Designing a minibinder against a Dabb family protein

The surface this binder covers, on a Dabb family protein from Chloroflexota, runs along a helical stretch and onto the neighboring strands, mixing acidic, aromatic and polar side chains. The binder, 91 residues long, meets it with its second and fourth helices.

Target: MYQRIVCFKFKAGTSPEVVQAHMADFRQLQDAMPYIVSYSGGLAISGDQGAPPGYDSLHYLTFSTLDDIDRYFAHDAHQRFITAHKDIWADVLVLNAEIDTV

Starting binder: SEEEAREYFERMVRLFRELVRVLESGDIDEAEVEKLLFEFLYARMRVRRHSPPGSELVRQARELVEELERRIEEAGAYDALSFLHIYAASQ

Structure prediction before any mutation:
Amino acid sequence: MYQRIVCFKFKAGTSPEVVQAHMADFRQLQDAMPYIVSYSGGLAISGDQGAPPGYDSLHYLTFSTLDDIDRYFAHDAHQRFITAHKDIWADVLVLNAEIDTV
Amino acid sequence: SEEEAREYFERMVRLFRELVRVLESGDIDEAEVEKLLFEFLYARMRVRRHSPPGSELVRQARELVEELERRIEEAGAYDALSFLHIYAASQ
């Protein structure tokens, strides 16, 4: 079992409406990709507990295999998501790890 | 397998040549560049999945990404450069 964390920093001036559309569109990726085992996401808690500084949203995904992460990367829905939203991104952080269940 | 890694690396080389051709055109199609970049970075992922740590193919694949970055920057395709930086970091 594998986990993937994706964090976004949005460009200054990005409206709350655009941020909410981004959140909804990311969440909806799992509708196209049944091999996403689980998803959760949310907006960063502002400033005083929001270390590390600079990220505005977090998305957490789980997958059964590394090949499923590669299938996710190549999927048309993922490509359309990036194309639709990349212009508002100031930074993106991705972490992939195996889940230690012991 | 090593054979699969070699096949994906050959795909990277073909996509690199196509990307350079598009970047050297007089009117860069950013949507075509982004499509080719997706395919190129996917092939790089597959080289890494099928290669042992420290393999020559993994090194060559990384160098090809670095050369592509230089070519995109030289062409002034800054939307594609931003995409490459973001998406390479997302692997």
């Amino acid at each position: 079992m594998y986990q993937r964390i994706v964090c976004f920093k949005f460009k200054a001036g990005t409206s709350p409406e655009v941020v909410q559309a981004h959140m909804a569109d990311f969440r909806q990726l799992q509708d196209a990709m049944p091999y996403i085992v689980s998803y959760s996401g949310g907006l960063a808690i502002s400033g005083d507990q929001g270390a590390p500084p600079g990220y505005d949203s977090l998305h957490y995904l789980t997958f059964s295999t590394l090949d499923d992460i590669d299938r996710y990367f190549a999927h048309d829905a993922h490509q359309r998501f990036i194309t639709a939203h990349k212009d508002i991104w100031a930074d993106v952080l991705v972490l992939n790890a195996e889940i230690d269940t012991v | 397998s090593e054979e699969e890694a070699r096949e994906y690396f050959e795909r990277m080389v073909r996509l690199f040549r196509e990307l350079v051709r598009v970047l050297e055109s007089g009117d860069i199609d950013e949507a075509e560049v982004e499509k080719l970049l997706f395919e190129f970075l996917y092939a790089r992922m597959r080289v890494r999945r099928h290669s042992p740590p420290g393999s020559e193919l993994v090194r060559q694949a990384r160098e090809l990404v670095e050369e592509l970055e230089r070519r995109i920057e030289e062409a002034g395709a800054y939307d594609a450069l931003s995409f490459l930086h973001i998406y390479a970091a997302s692997q």

All the complexes here are computer models, and the binding outcomes are predictions drawn from them, not measurements. Each candidate makes swaps in the current lead, initially the starting binder, and is compared with it.

We begin in helix 4 with I86V and A89G. Binder I86 rests on the target's W89 and V92, while A89 grazes target V92 and V94. The pair appears inconsequential for predicted binding, so the lead stands. The valine keeps only target V92, the glycine touches nothing consistently, and binder S90 loses its backbone hydrogen bond to target R4. This edge seems to tolerate trimming.

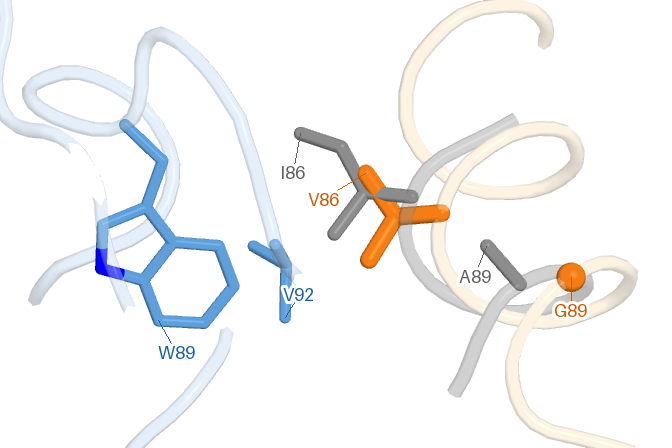
I86V and A89G beside target W89 and V92, with old side chains gray, new ones orange and target residues blue. Here and below, any dashes link polar atoms that lie close in one sampled model; a bond that most other predictions lack is treated as absent in the text.

Y42W replaces a helix 2 tyrosine lying against the target's D70, F73 and A74. Relative to the current lead, it makes a much poorer binder in the prediction. The model finds no reliable placement for the binder; perhaps the larger indole cannot fit where the tyrosine does.

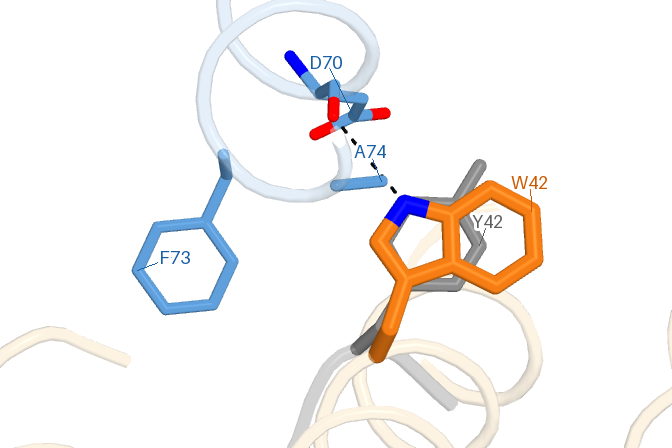
Y42W with target D70, F73 and A74.

Next come R46Y and A89F. Binder R46 forms salt bridges with target D67 and D70, and A89 sits lightly on the strands. This variant loses a great deal of predicted affinity and has no dependable pose. Removing a positive charge from between two carboxylates is a plausible cause, though the phenylalanine could contribute.

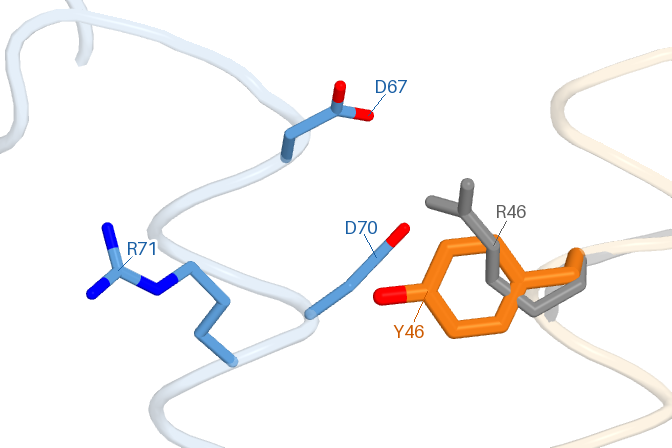
R46Y, overlaid on the earlier pose, with target D67, D70 and R71.

Y42N and R46E change both the tyrosine over target F73 and the arginine that pairs with target D67 and D70. Together they appear severely detrimental to predicted binding, and the docking is again uncertain. Asparagine offers less packing surface and glutamate should repel the aspartates, but we cannot apportion the damage.

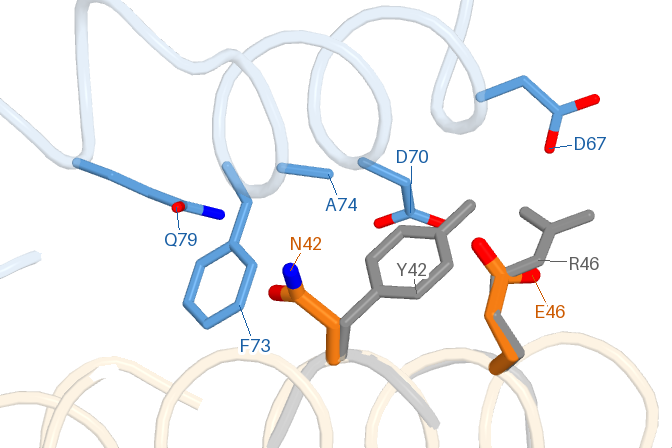
Y42N and R46E, overlaid on the earlier pose, with target D67, D70, F73, A74 and Q79.

M45I and A89K alter a helix 2 methionine lying on target D70 and F73, and the alanine that skims the strands. The prediction is a better binder than the current lead, and both swaps are carried forward. Isoleucine keeps the methionine's partners, while the lysine gains a salt bridge to target D91. Either the new ion pair or the stiffer hydrophobic side chain could be responsible.

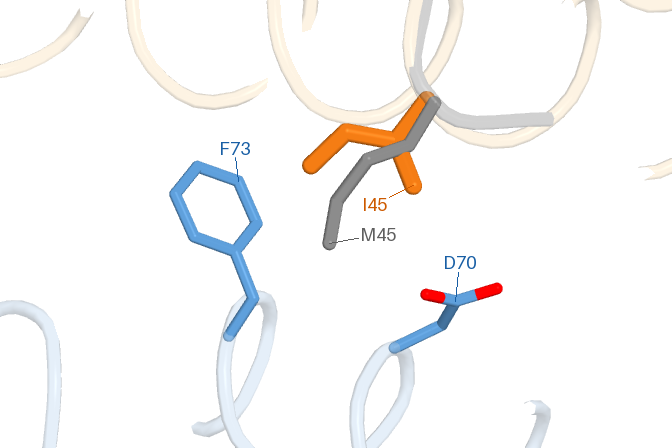
M45I with target D70 and F73.

Y87L replaces a helix 4 tyrosine that, in this lead, leans on target F73. The variant gains predicted affinity and becomes the current lead. Leucine itself only brushes target F73 and I82, but binder F38 and Q91 now reach F73, and Q91 adds a backbone hydrogen bond to target R4. Binder E34 gives up a hydrogen bond to target T83. The smaller side chain may let its neighbors settle closer.

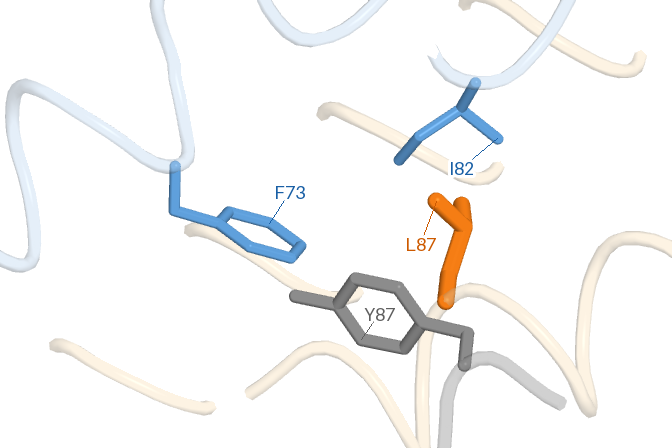
Y87L with target F73 and I82.

F38K puts lysine in place of a helix 2 phenylalanine that contacts target F73 and Q79. It appears strongly detrimental to binding in the model. The lysine keeps Q79 but loses F73, probably because a flexible, charged chain is a poor substitute for a ring against this aromatic patch.

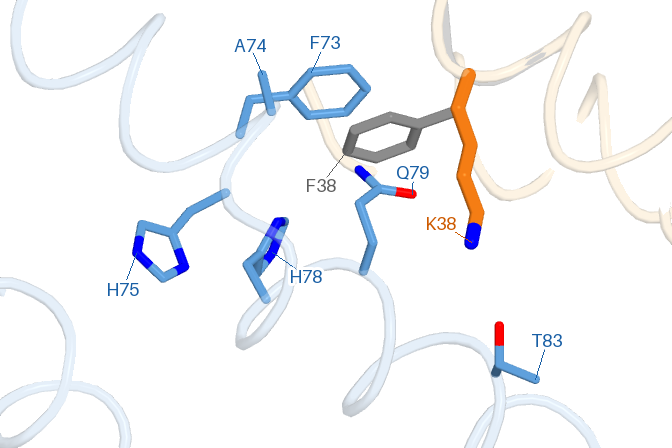
F38K with target F73, Q79 and nearby residues.

R46Q changes just the arginine bridging target D67 and D70. Relative to the current lead, the result is predicted to be a far poorer binder. Glutamine makes no lasting contact and the binder shifts: its R48 picks up target D70, while its Y42 leaves D70 and F73 and its R49 leaves target L66. All the replacements at 46 so far remove the positive charge, which seems to hold this helix in register.

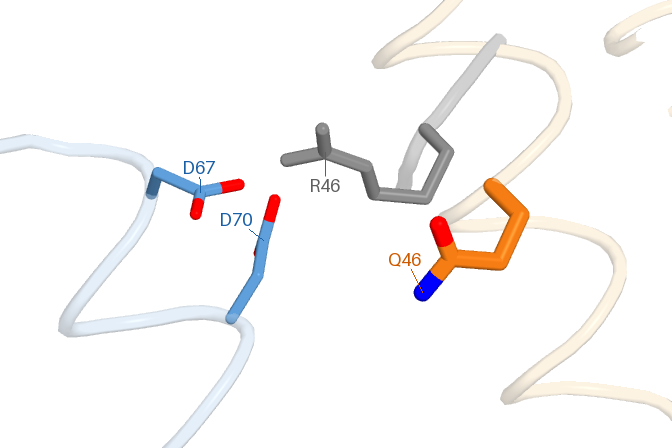
R46Q with target D67 and D70.

L87F exchanges the leucine lightly touching target F73 and I82 for a ring. The variant loses predicted affinity. Phenylalanine does pack against target I82 and W89, and binder E34 regains target T83, but the K89 salt bridge and both backbone hydrogen bonds to target R4 disappear. Binder D79 also nears the like-charged target D87. As with tyrosine, an aromatic here may keep the end of the helix from seating well.

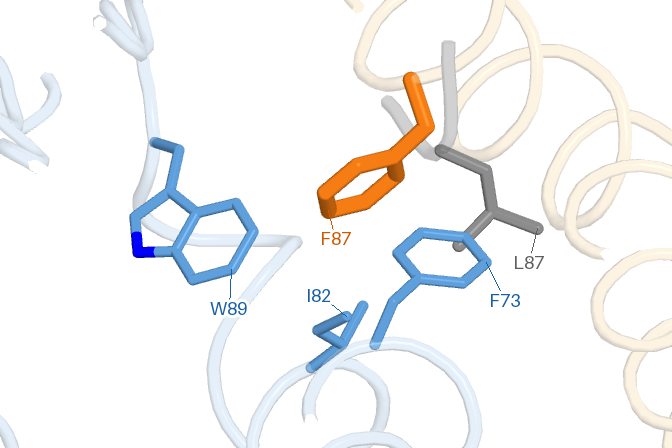
L87F with target F73, I82 and W89.

K35I and F83L involve a helix 2 lysine with no regular target partner and a helix 4 phenylalanine resting on target K86. They appear inconsequential for modeled binding and are not kept. The isoleucine stays out of contact, and the leucine just reaches target I82 and K86. Binder L87 takes up target F73 as F38 and Q91 release it, so gains and losses may cancel.

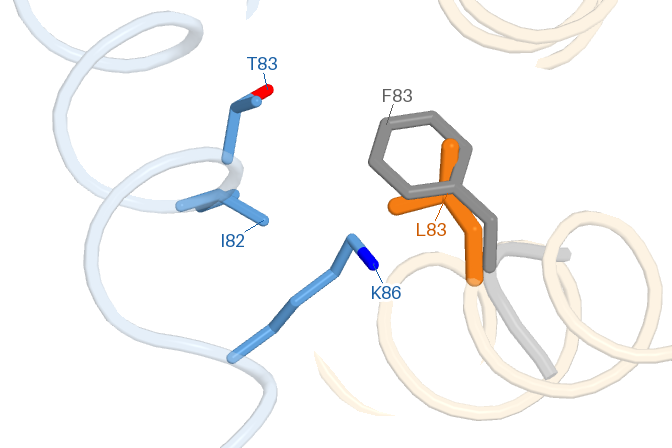
F83L with target I82, T83 and K86.

E34I replaces a helix 2 glutamate at the fringe of target T83 and K86. Against the current lead, it makes a poorer binder by prediction. Isoleucine finds no partner, binder F38 loses target F73, and binder Q91 loses its bond to target R4. Binder D79 pairs with target K86 but also approaches target D87. The glutamate may help orient the binder, although its own faint contacts hardly explain the result.

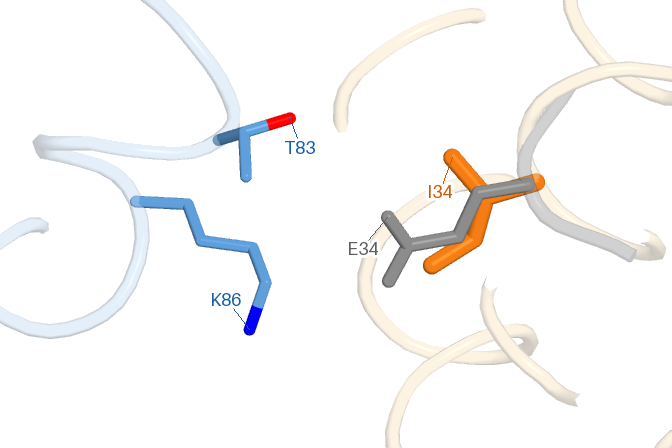
E34I with target T83 and K86.

R49K substitutes lysine for a helix 2 arginine that lies on target L66 and forms a salt bridge with target D70. This variant suffers a large loss of predicted affinity, with no trustworthy pose. Charge alone is apparently insufficient; the reach of arginine and its flat guanidinium group, able to donate several hydrogen bonds, probably matter too.

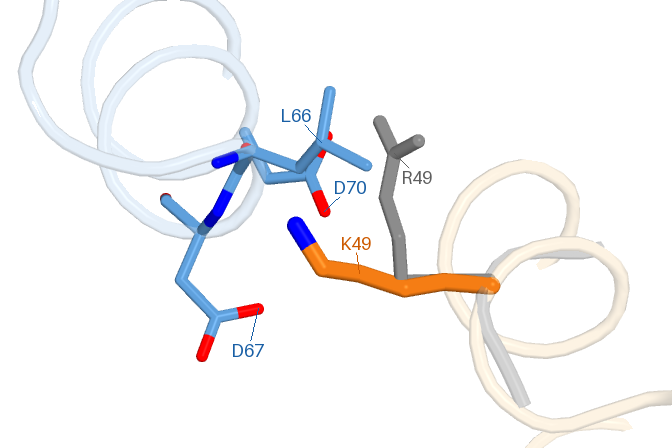
R49K, overlaid on the earlier pose, with target L66, D67 and D70.

E34K and R49E reverse two charges, one near target T83 and K86, the other paired with target D70. They appear highly detrimental to predicted binding. The lysine makes no stable contact, the glutamate ends up on target A74, and the binder slides, its F38 leaving target F73 and Q79. Repulsion from D70 would fit the apparent need for arginine at 49, but E34K may share the blame.

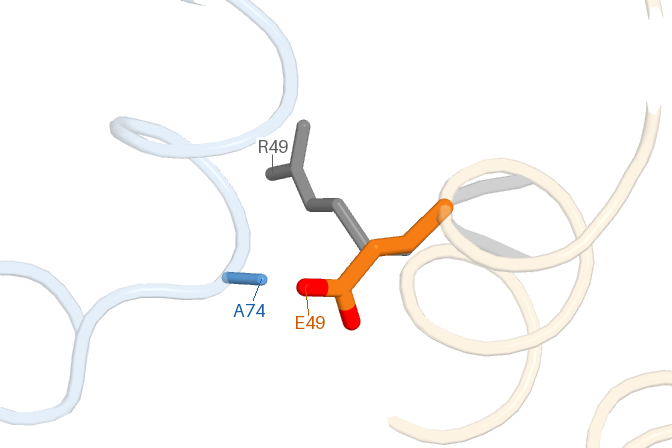
R49E with target A74, the old binder overlaid on the new pose.

S90V changes a serine at the end of helix 4 whose backbone hydrogen bonds to target R4. It makes a better predicted binder than the current lead and takes its place. Valine preserves that bond and adds packing against target F73, likely because its methyl groups suit the ring better than a hydroxyl does.

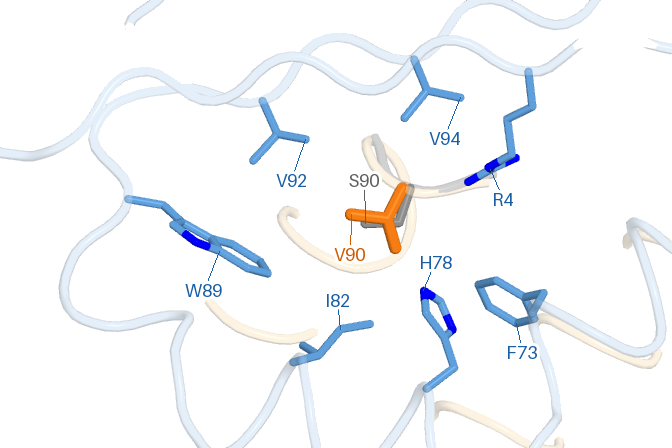
S90V with target R4, F73 and surrounding residues.

F83H comes together with Q91R. Binder F83 now packs against target I82 and K86, while the terminal Q91 touches target F73 and makes backbone hydrogen bonds to target R4 and N96. The variant loses predicted affinity. Histidine hydrogen bonds to K86 but leaves I82, arginine keeps R4 and F73 but drops N96, and binder E34 gains a salt bridge to K86. Either lost contact could matter.

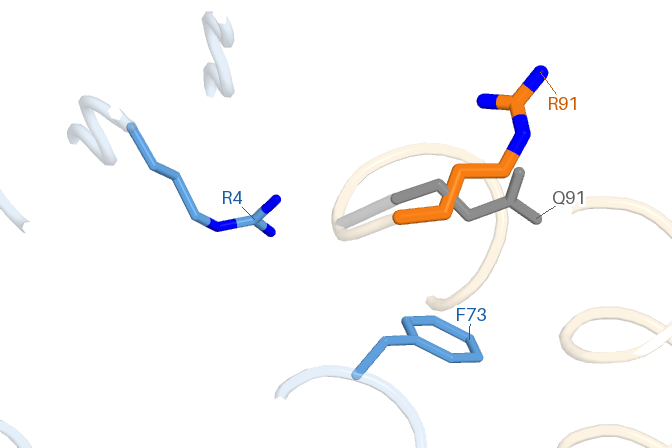
Q91R with target R4 and F73.

F83H by itself replaces the same ring over target I82 and K86. It appears detrimental to predicted binding, so it suffices for a loss without Q91R. The histidine's hydrogen bond and the E34 salt bridge to target K86 both recur, yet seem not to repay the missing hydrophobic contact with I82, which leucine at least partly kept.

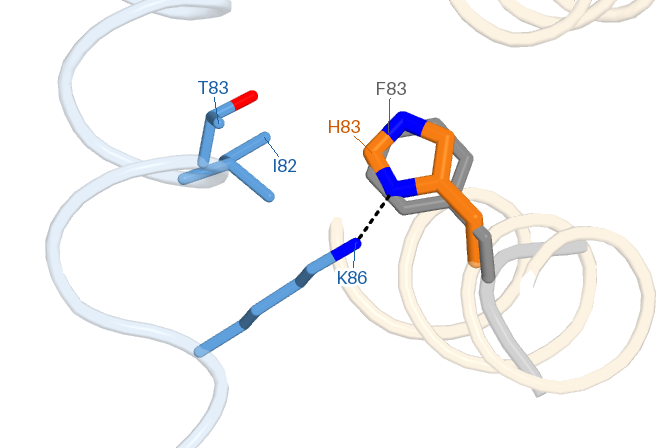
F83H with target I82, T83 and K86.

M12A and Q91R change a helix 1 methionine away from the interface and the glutamine that meets target R4, F73 and N96. Relative to the current lead, they give an equivalent binder in the prediction, and the lead stays. Alanine makes no contact, and arginine again keeps R4 and F73 without N96, suggesting that this last bond is dispensable.

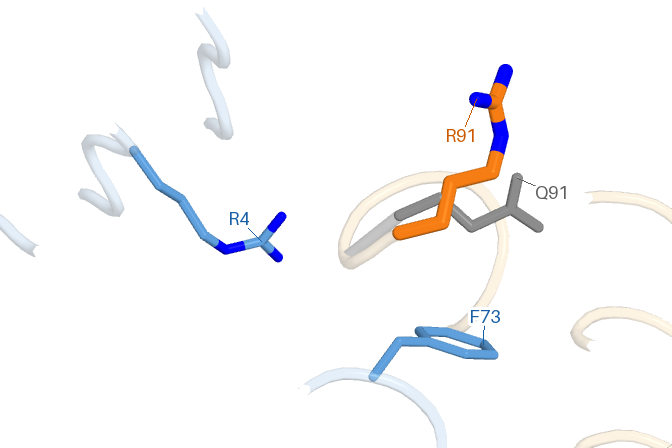
Q91R with target R4 and F73.

The best design overall carries M45I, Y87L, A89K and S90V. It is predicted to bind far better than the starting binder, with a confidently modeled interface.

Final binder: SEEEAREYFERMVRLFRELVRVLESGDIDEAEVEKLLFEFLYARIRVRRHSPPGSELVRQARELVEELERRIEEAGAYDALSFLHILAKVQ

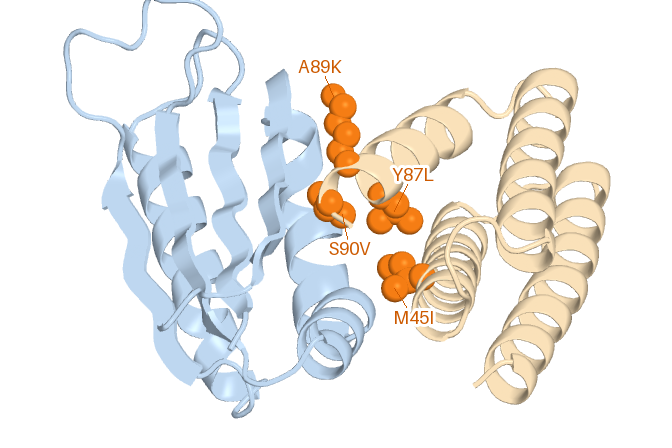
The final complex, with the target pale blue, the binder pale orange and the side chains that differ from the start as orange spheres.

What the predictions favor for this target is a hydrophobic cover over its F73 next to an arginine anchor on its D67 and D70. The binder's F38, L41, Y42, I45 and V90 supply the cover, and its R46 and R49 the anchor. Elsewhere on the binder, they favor leucine over an aromatic at 87, a nonpolar side chain at 83 against target I82, a retained glutamate at 34, and a terminus whose backbone can reach target R4. Lysine at 89 pairs with target D91, though its benefit is not separated from that of I45. The things to avoid are losing either arginine, even to lysine at 49, enlarging Y42, putting a charge at 38, and trading the packing at 83 for polar bonds.